Tuning a minibinder against adenosylcobinamide kinase

The target was adenosylcobinamide kinase from Eubacteriales, or possibly one domain of it. All structures and outcomes here were computational predictions, not experimental measurements.

Target sequence: MVKSNDVDTAEEKVQRKNHDINNSGRKSAEEKTMILITGGAFQGKSEMAKQLYFAQENGKEPLILEGKTEEMELLKKADIILHFHLWIRSLLEEGKDPYAMTEQLLKANPRVLITMNQMGCGIVPMDAFDRKYRETVGRIGCLLAKQAQEAYLVNCGIAKRLK

Starting binder sequence: GEEEEEELFRKLEEKMSKVTFKLGKSKDLEEFEENFKAFLELREKLKPLLDEDSRISLKKLYEVFKHKEKALKKKQ

Co-folded model of the target and the binder:
């Protein structure tokens, strides 16, 4: 069934997804099922992630982890990772490669729901680290959006499907 | 300490996410006003904890929800 993403809301998608469970269960082993939820701080991303999770899962409580405070091995087990941009910041602060770490995470946890703040809506930072951080978040956000089966932008409690 | 401040921010952000989600979907003025009161209280608690991007996002939310409140009052 072909779905129109331009008119769909995340809530309508959640209801149709329940109706189409059979289709999602027959994808090939190489398919990406990750979902990316973006938007500014406080826009409602965590609530949207929970709604999407429960639309896919049959009553199990999700393992929801904060990106900043958790180690890679725990994030590999998460159903929902909140604030992925903060995990990227901690990786950069530790001198790690966030691109390689993100690739490893997604390979091990290809069905995770990720929330990530939009960044760069304000003044360009003067500090070199903050500029690198801002650029890195943007680039990884694009990589996540490319790999995600679904991506959403949440503004003021309303989700718009991007893919 | 700093860990306690980060935990406080996380708890307030989760509450704000819930309130924002409800405000975005509200079609009834009474329901909206209840959640908007909660939004304003959370906003005051969050102010000392915000970075630049978070401050901008919260300001935009406030402006959008004030406009929505006005629109809902006209329908009443």
């Amino acid at each position: 069934m072909v779905k129109s993403n331009d008119v769909d809301t995340a809530e309508e998608k959640v209801q149709r997804k329940n109706h189409d469970i059979n289709n999602s269960g027959r994808k090939s082993a190489e398919e990406k099922t990750m979902i990316l939820i973006t938007g500014g701080a406080f826009q409602g991303k965590s609530e949207m992630a929970k709604q999407l999770y429960f639309a896919q899962e049959n009553g199990k409580e999700p393992l929801i982890l904060e990106g900043k405070t958790e180690e890679m091995e725990l994030l590999k087990k998460a159903d929902i990772i909140l604030h992925f941009h903060l995990w990227i910041r901690s990786l950069l602060e530790e001198g790690k490669d966030p691109y390689a770490m993100t690739e490893q995470l997604l390979k091990a946890n290809p069905r995770v729901l990720i929330t990530m703040n939009q960044m760069g809506c304000g003044i360009v930072p003067m500090d070199a680290f903050d500029r690198k951080y801002r650029e890195t978040v943007g680039r990884i956000g694009c990589l996540l959006a490319k790999q995600a089966q679904e991506a959403y932008l949440v503004n003021c409690g309303i989700a718009k499907r991007l893919k | 300490g700093e860990e306690e401040e980060e935990e406080l921010f996380r708890k307030l952000e989760e509450k704000m996410s819930k309130v924002t989600f409800k405000l975005g979907k509200s079609k009834d003025l009474e329901e909206f006003e209840e959640n908007f009161k909660a939004f304003l209280e959370l906003r005051e608690k969050l102010k000392p904890l915000l970075d630049e991007d978070s401050r901008i996002s919260l300001k935009k939310l406030y402006e959008v929800f004030k406009h929505k409140e006005k629109a809902l009052k006209k329908k009443q």

The starting design, a helical minibinder of 76 residues, surrounded the target's loop residue F42 with its own F9, E13, M16, L46, L50, S54, L58 and L61. Its first helix also ran past target E47, M48 and K50, while its third helix met target A41, Q43 and C156. This design served as the initial running best.

1. The first round changed E to D at position 52, in the third helix, where the glutamate had no stable target contact. Our calculations indicated that this was about neutral toward complex formation. D52 lay against target I123, but the contact apparently added little, and the change was not kept.

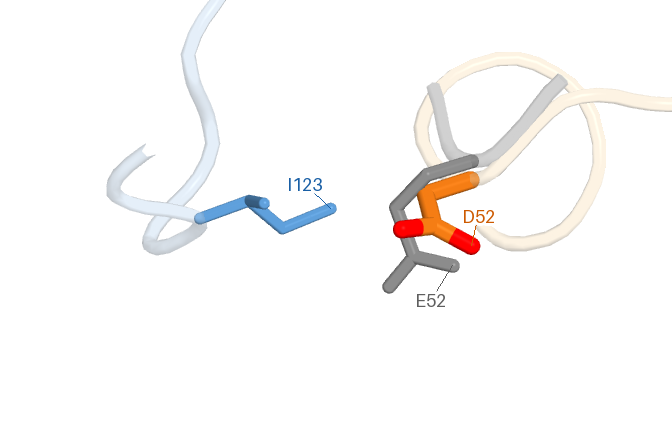
E to D at position 52 beside target I123, with the old side chain gray, the new one orange and target residues blue. Throughout, dashed lines are the polar contacts of just the one model drawn; the description keeps to bonds found in a majority of the models.

2. G to A at position 24 replaced a first-helix glycine that grazed target C156, G157 and I158. Binding was predicted to stay about the same. A24 rested on target G157, and binder I56 and S57 gained contacts with target C121 and Q43. A methyl group seemed to fit without clear benefit, so the glycine stayed.

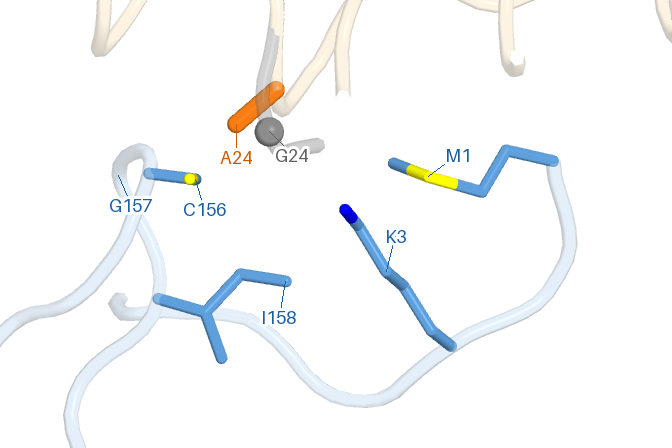
G to A at position 24, near target C156, G157 and I158.

3. L to R at position 58 came with F to Y at position 65. These third-helix residues had rested on target F42 and C156, respectively. The modelled binder gripped the target far worse, and no reliable pose emerged. Burying a charge beside F42 was a plausible cause, although the tyrosine could not be excluded.

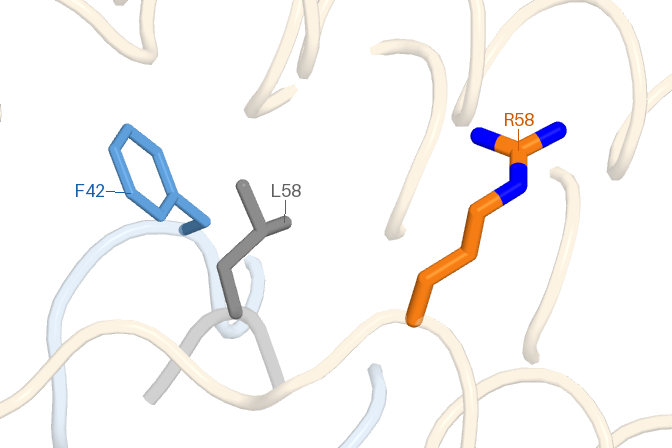
L to R at position 58 beside target F42, with the variant laid onto the earlier design's pose.

4. S to I at position 54 replaced a small third-helix residue lying against target F42. The change was predicted to hurt binding badly. I54 still met F42, but binder S57 lost its hydrogen bond to target Q43. The branched hydrocarbon may have shifted the helix against the target loop.

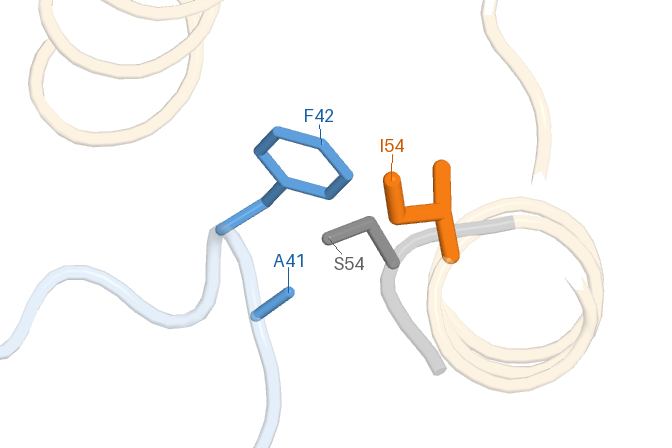
S to I at position 54, beside target A41 and F42.

5. This round combined T to V at position 20, S to E at position 54 and E to L at position 69. T20 had touched target Q43 and C156 and hydrogen-bonded to the F42 backbone, S54 had touched F42, and E69 had no lasting contact. Calculations indicated that the set favored complex formation, and it became the running best. V20 gave up the hydrogen bond but kept the other contacts, E54 reached target A41 as well as F42, and L69 stayed clear. Closer packing may have helped, though no single change could be credited.

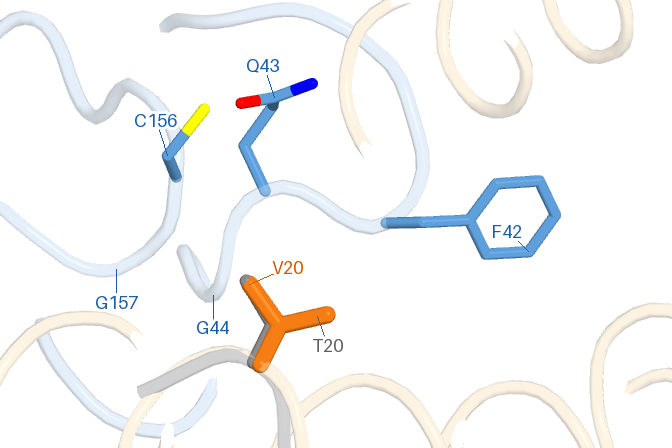
T to V at position 20, among target F42, Q43, G44, C156 and G157.

6. F to N at position 21 was paired with S to N at position 57. F21 had covered target E47, M48 and G157, while S57 had hydrogen-bonded to target Q43 and the A41 backbone. Predicted binding stayed about the same, and neither change was kept. N57 touched A41 without those bonds, and N21 retained E47 and hydrogen-bonded to target Q51. Binder S17 and K25 also gained hydrogen bonds, so new polar contacts may have offset the losses.

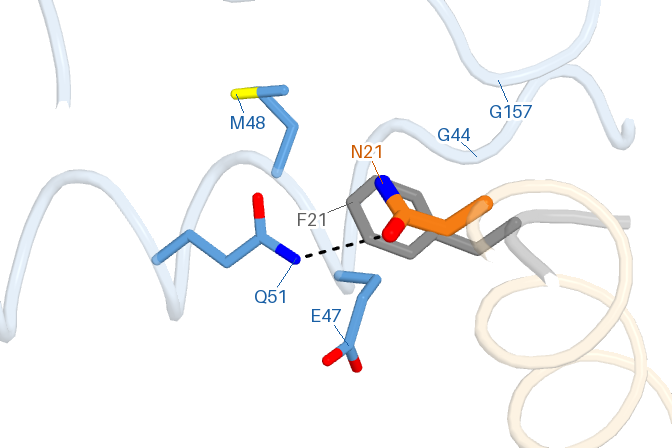
F to N at position 21, near target E47, M48, Q51 and G157.

7. K to R at position 18 accompanied E to D at position 54. K18 had lain against target E47, and E54 against target A41 and F42. With this pair, the predicted grip was much weaker. R18 formed a salt bridge with E47 but also approached the positive target K50, while the shorter D54 no longer reached A41. Either repulsion or lost packing could have outweighed the bridge.

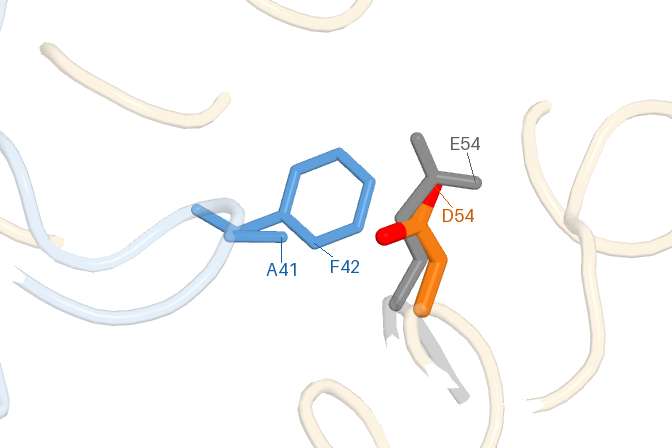
E to D at position 54, beside target A41 and F42.

8. L to I at position 46, in the second helix, came with S to N at position 57. L46 had touched target F42, and S57 had bonded to target A41 and Q43. The pair was predicted to hurt binding. I46 still met F42, while N57 lay against target G40 and A41 without the serine's hydrogen bonds. Their loss may have mattered more without the extra Q51 bonds of round 6, though the isoleucine could also have contributed.

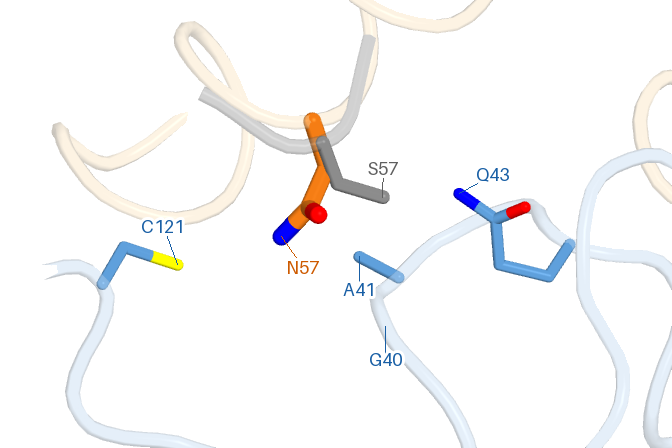
S to N at position 57, near target G40, A41, Q43 and C121.

9. This round changed G to F at position 24, E to W at position 54 and I to S at position 56. G24 had skimmed target C156 to I158, E54 had met A41 and F42, and I56 had brushed C121 and G122. Calculations indicated that the set strongly disfavored complex formation, and the binder could not be placed with confidence. The large rings may have crowded the target's loops.

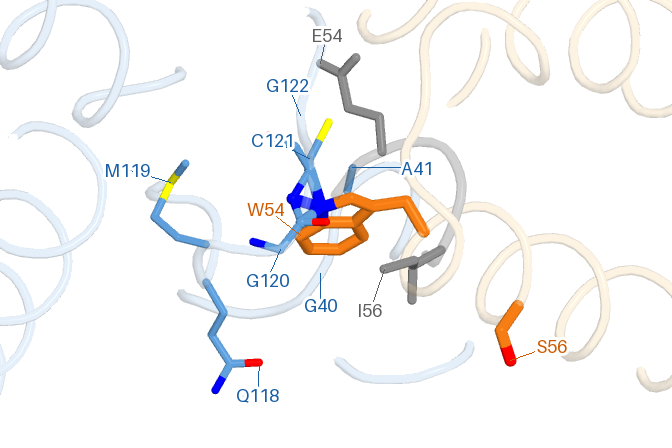
E to W at position 54 and I to S at position 56, near target G40, A41 and Q118 to G122.

10. M to R at position 16 replaced a first-helix methionine resting on target F42. Binding was predicted to weaken sharply, and the model yielded no dependable pose. This lone change suggested that the pocket around the F42 ring needed a nonpolar wall here and could not readily bury a charge.

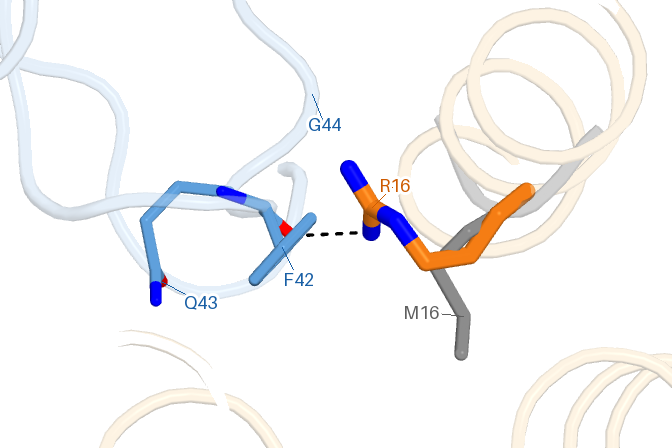
M to R at position 16, near target F42, Q43 and G44.

11. L to S at position 46 was combined with F to W at position 65. The old residues had contacted target F42 and C156, respectively. In the model, this binder held the target far less well. W65 still met C156, but S46 had no steady partner. A gap in the pocket around F42 was the likelier explanation, although the tryptophan was never tested alone.

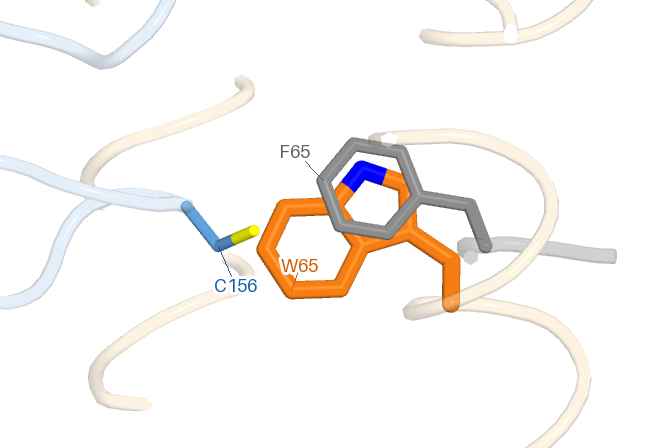
F to W at position 65, beside target C156.

12. E to N at position 52 came with L to Y at position 61. In the running best, E52 grazed target I123, while L61, in the third helix, lay against target F42, Q43 and C156. The pair was predicted to be very damaging to binding, and no trustworthy pose was found. Since position 52 had tolerated aspartate, suspicion fell on the bulky tyrosine at the center of the interface.

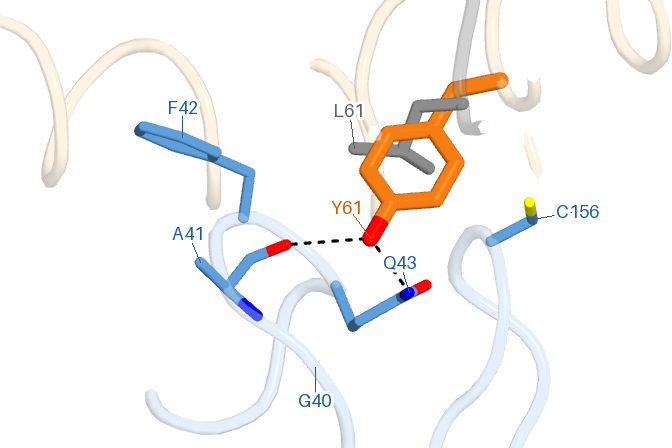
L to Y at position 61, among target G40 to Q43 and C156.

13. S to F at position 57 replaced the serine bonded to target Q43 and the A41 backbone. Our calculations indicated that this disfavored complex formation. F57 spread over target G40, A41 and C121, and binder D53 reached C121, but the hydrogen bonds vanished and binder F21 left target G157. Broader contact apparently could not replace a well-placed hydroxyl.

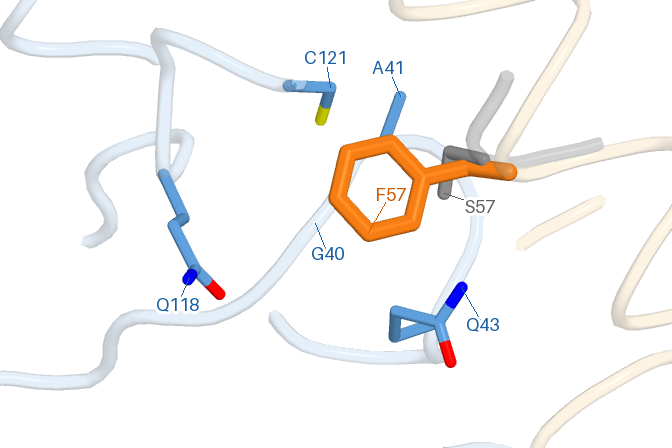
S to F at position 57, near target G40, A41, Q43, Q118 and C121.

14. This round changed E to M at position 6, G to N at position 24 and E to Q at position 54. E6 had formed a salt bridge with target K68, G24 had skimmed C156 to I158, and E54 had met A41 and F42. Binding was expected to weaken. M6 merely touched K68, N24 hydrogen-bonded to the C156 backbone, and Q54 kept the old contacts. Binder V20 lost target Q43, and binder F65 lost C156. These losses, or the missing salt bridge, may have been responsible.

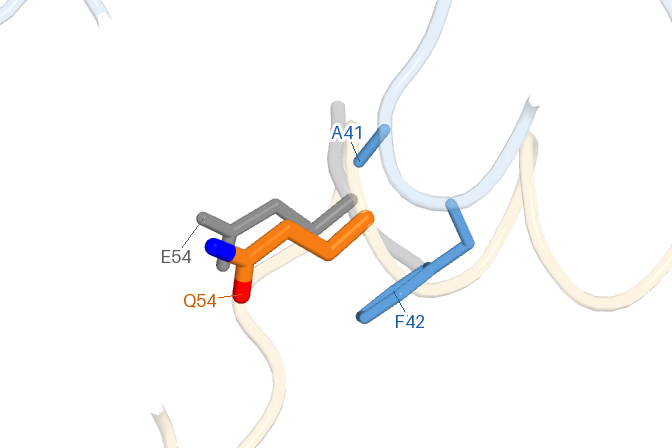
E to Q at position 54, beside target A41 and F42.

15. L to I at position 61 replaced the leucine touching target F42, Q43 and C156 with its isomer. The binder was predicted to grip the target better, and it became the running best. I61 had the same partners, so the contacts did not explain the gain. Its different branching may simply have fitted the space more closely.

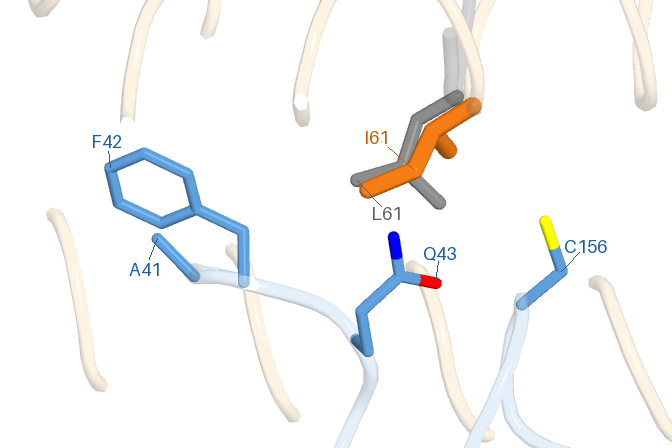
L to I at position 61, among target A41, F42, Q43 and C156.

16. R to N at position 10, S to T at position 26 and S to N at position 57 came together. R10 had brushed target E66 and T69, the loop residue S26 had no regular partner, and S57 had touched target G40 and bonded to A41 and Q43. The set was computed to hurt binding. N10 still grazed E66 and T26 stayed clear, while N57 kept only G40. The serine's lost hydrogen bonds were again the most evident cost.

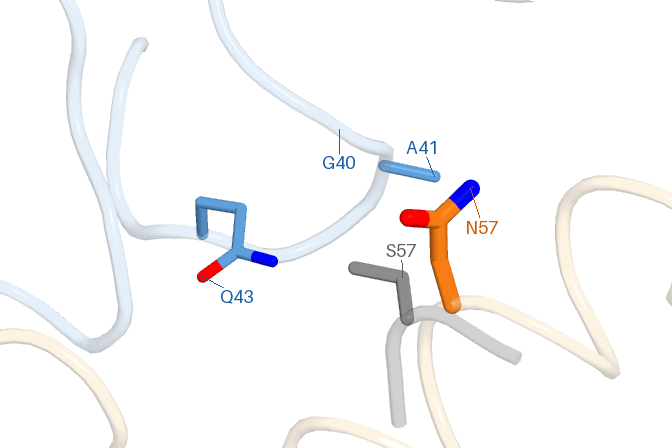
S to N at position 57, near target G40, A41 and Q43.

17. This round changed G to L at position 24, E to M at position 54 and V to L at position 64. G24 had grazed target C156 and I158, E54 had met A41 and F42, and V64 had rested on C156. Calculations indicated that complex formation was heavily disfavored. L24 met target G157, and M54 and L64 kept the old contacts, but binder V20 lost target Q43. Extra bulk around C156 may have displaced the helices, though the contacts hardly explained so large a drop.

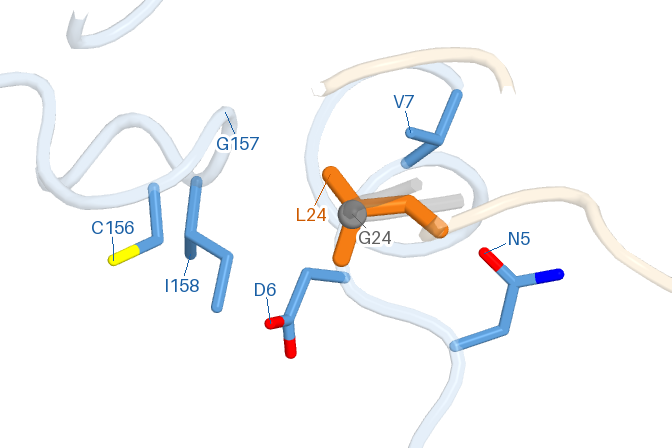
G to L at position 24, near target C156, G157 and I158.

18. S to V at position 57 was paired with L to A at position 58. S57 had bonded to target A41 and Q43, and L58 had lain against target F42. Weaker binding was predicted. V57 only skimmed A41 and Q43, A58 had no stable contact, and binder E54 lost A41. Both changes probably loosened the hold on this loop.

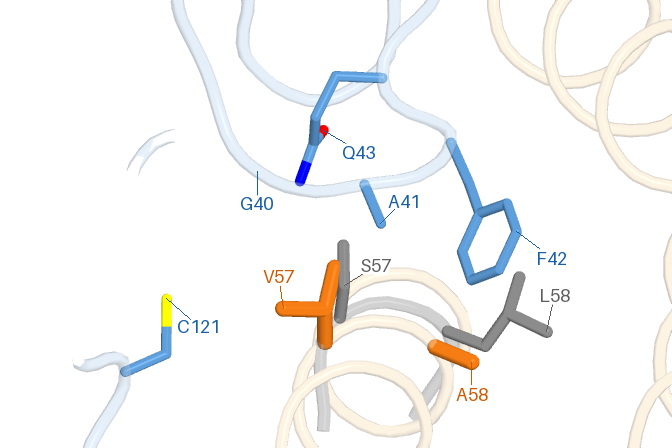
S to V at position 57 and L to A at position 58, near target G40 to Q43 and C121.

19. R to D at position 10 came with K to Q at position 25, both in the first helix. R10 had brushed target E66 and T69, and K25 had brushed target E11, Q51 and I158. The predicted grip improved, and this design became the running best. D10 formed a salt bridge with target K68, and Q25 hydrogen-bonded to the target G157 backbone. Replacing glancing contacts with specific polar ones probably helped, though the two effects were not separated.

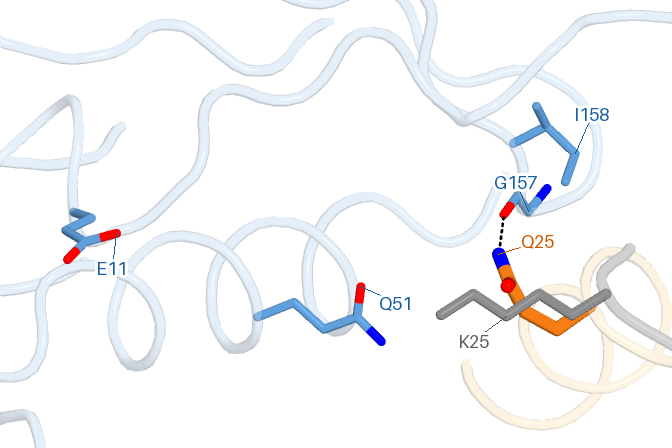
K to Q at position 25, near target E11, Q51, G157 and I158.

The design from round 19 was the best overall. It carried D10, V20, Q25, E54, I61 and L69, and was predicted to bind far better than the start, with a confidently modelled interface.

Final binder sequence: GEEEEEELFDKLEEKMSKVVFKLGQSKDLEEFEENFKAFLELREKLKPLLDEDERISLKKIYEVFKHKLKALKKKQ

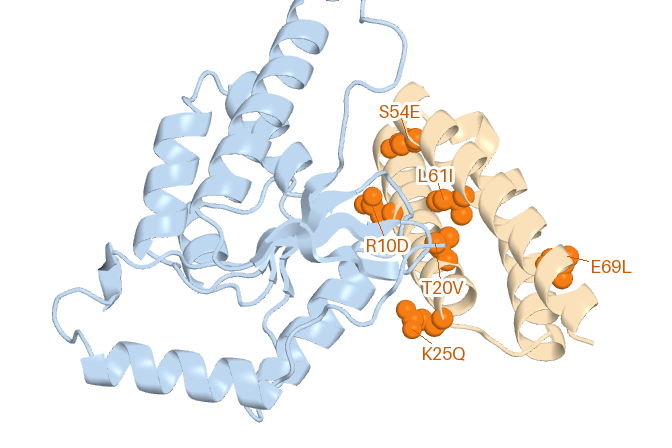
The final complex, with the target pale blue, the binder pale orange and the side chains that differ from the start as orange spheres.

The predictions favored, above all, a close, largely nonpolar pocket for target F42, lined by binder F9, M16, L46, L50, L58 and I61. Isoleucine was preferred to leucine at position 61. Binder V20, I61, V64 and F65 covered target C156, with a small residue nearby at position 24. Along the target's G40 to Q43 loop, the models favored serine at position 57 for its hydrogen bonds, and glutamate at position 54, although that preference came only from combined changes.

At the edges, the favored design placed an acid at position 10 against target K68 and an amide at position 25 against the target G157 backbone. Binder E13 hydrogen-bonded to target H83, and binder E52, D53 and I56 met the target's G120 to I123 loop. The predictions argued against arginine in the F42 pocket and isoleucine at position 54, and, less directly, against shrinking position 46 or 58 or adding bulk at position 24 or 61.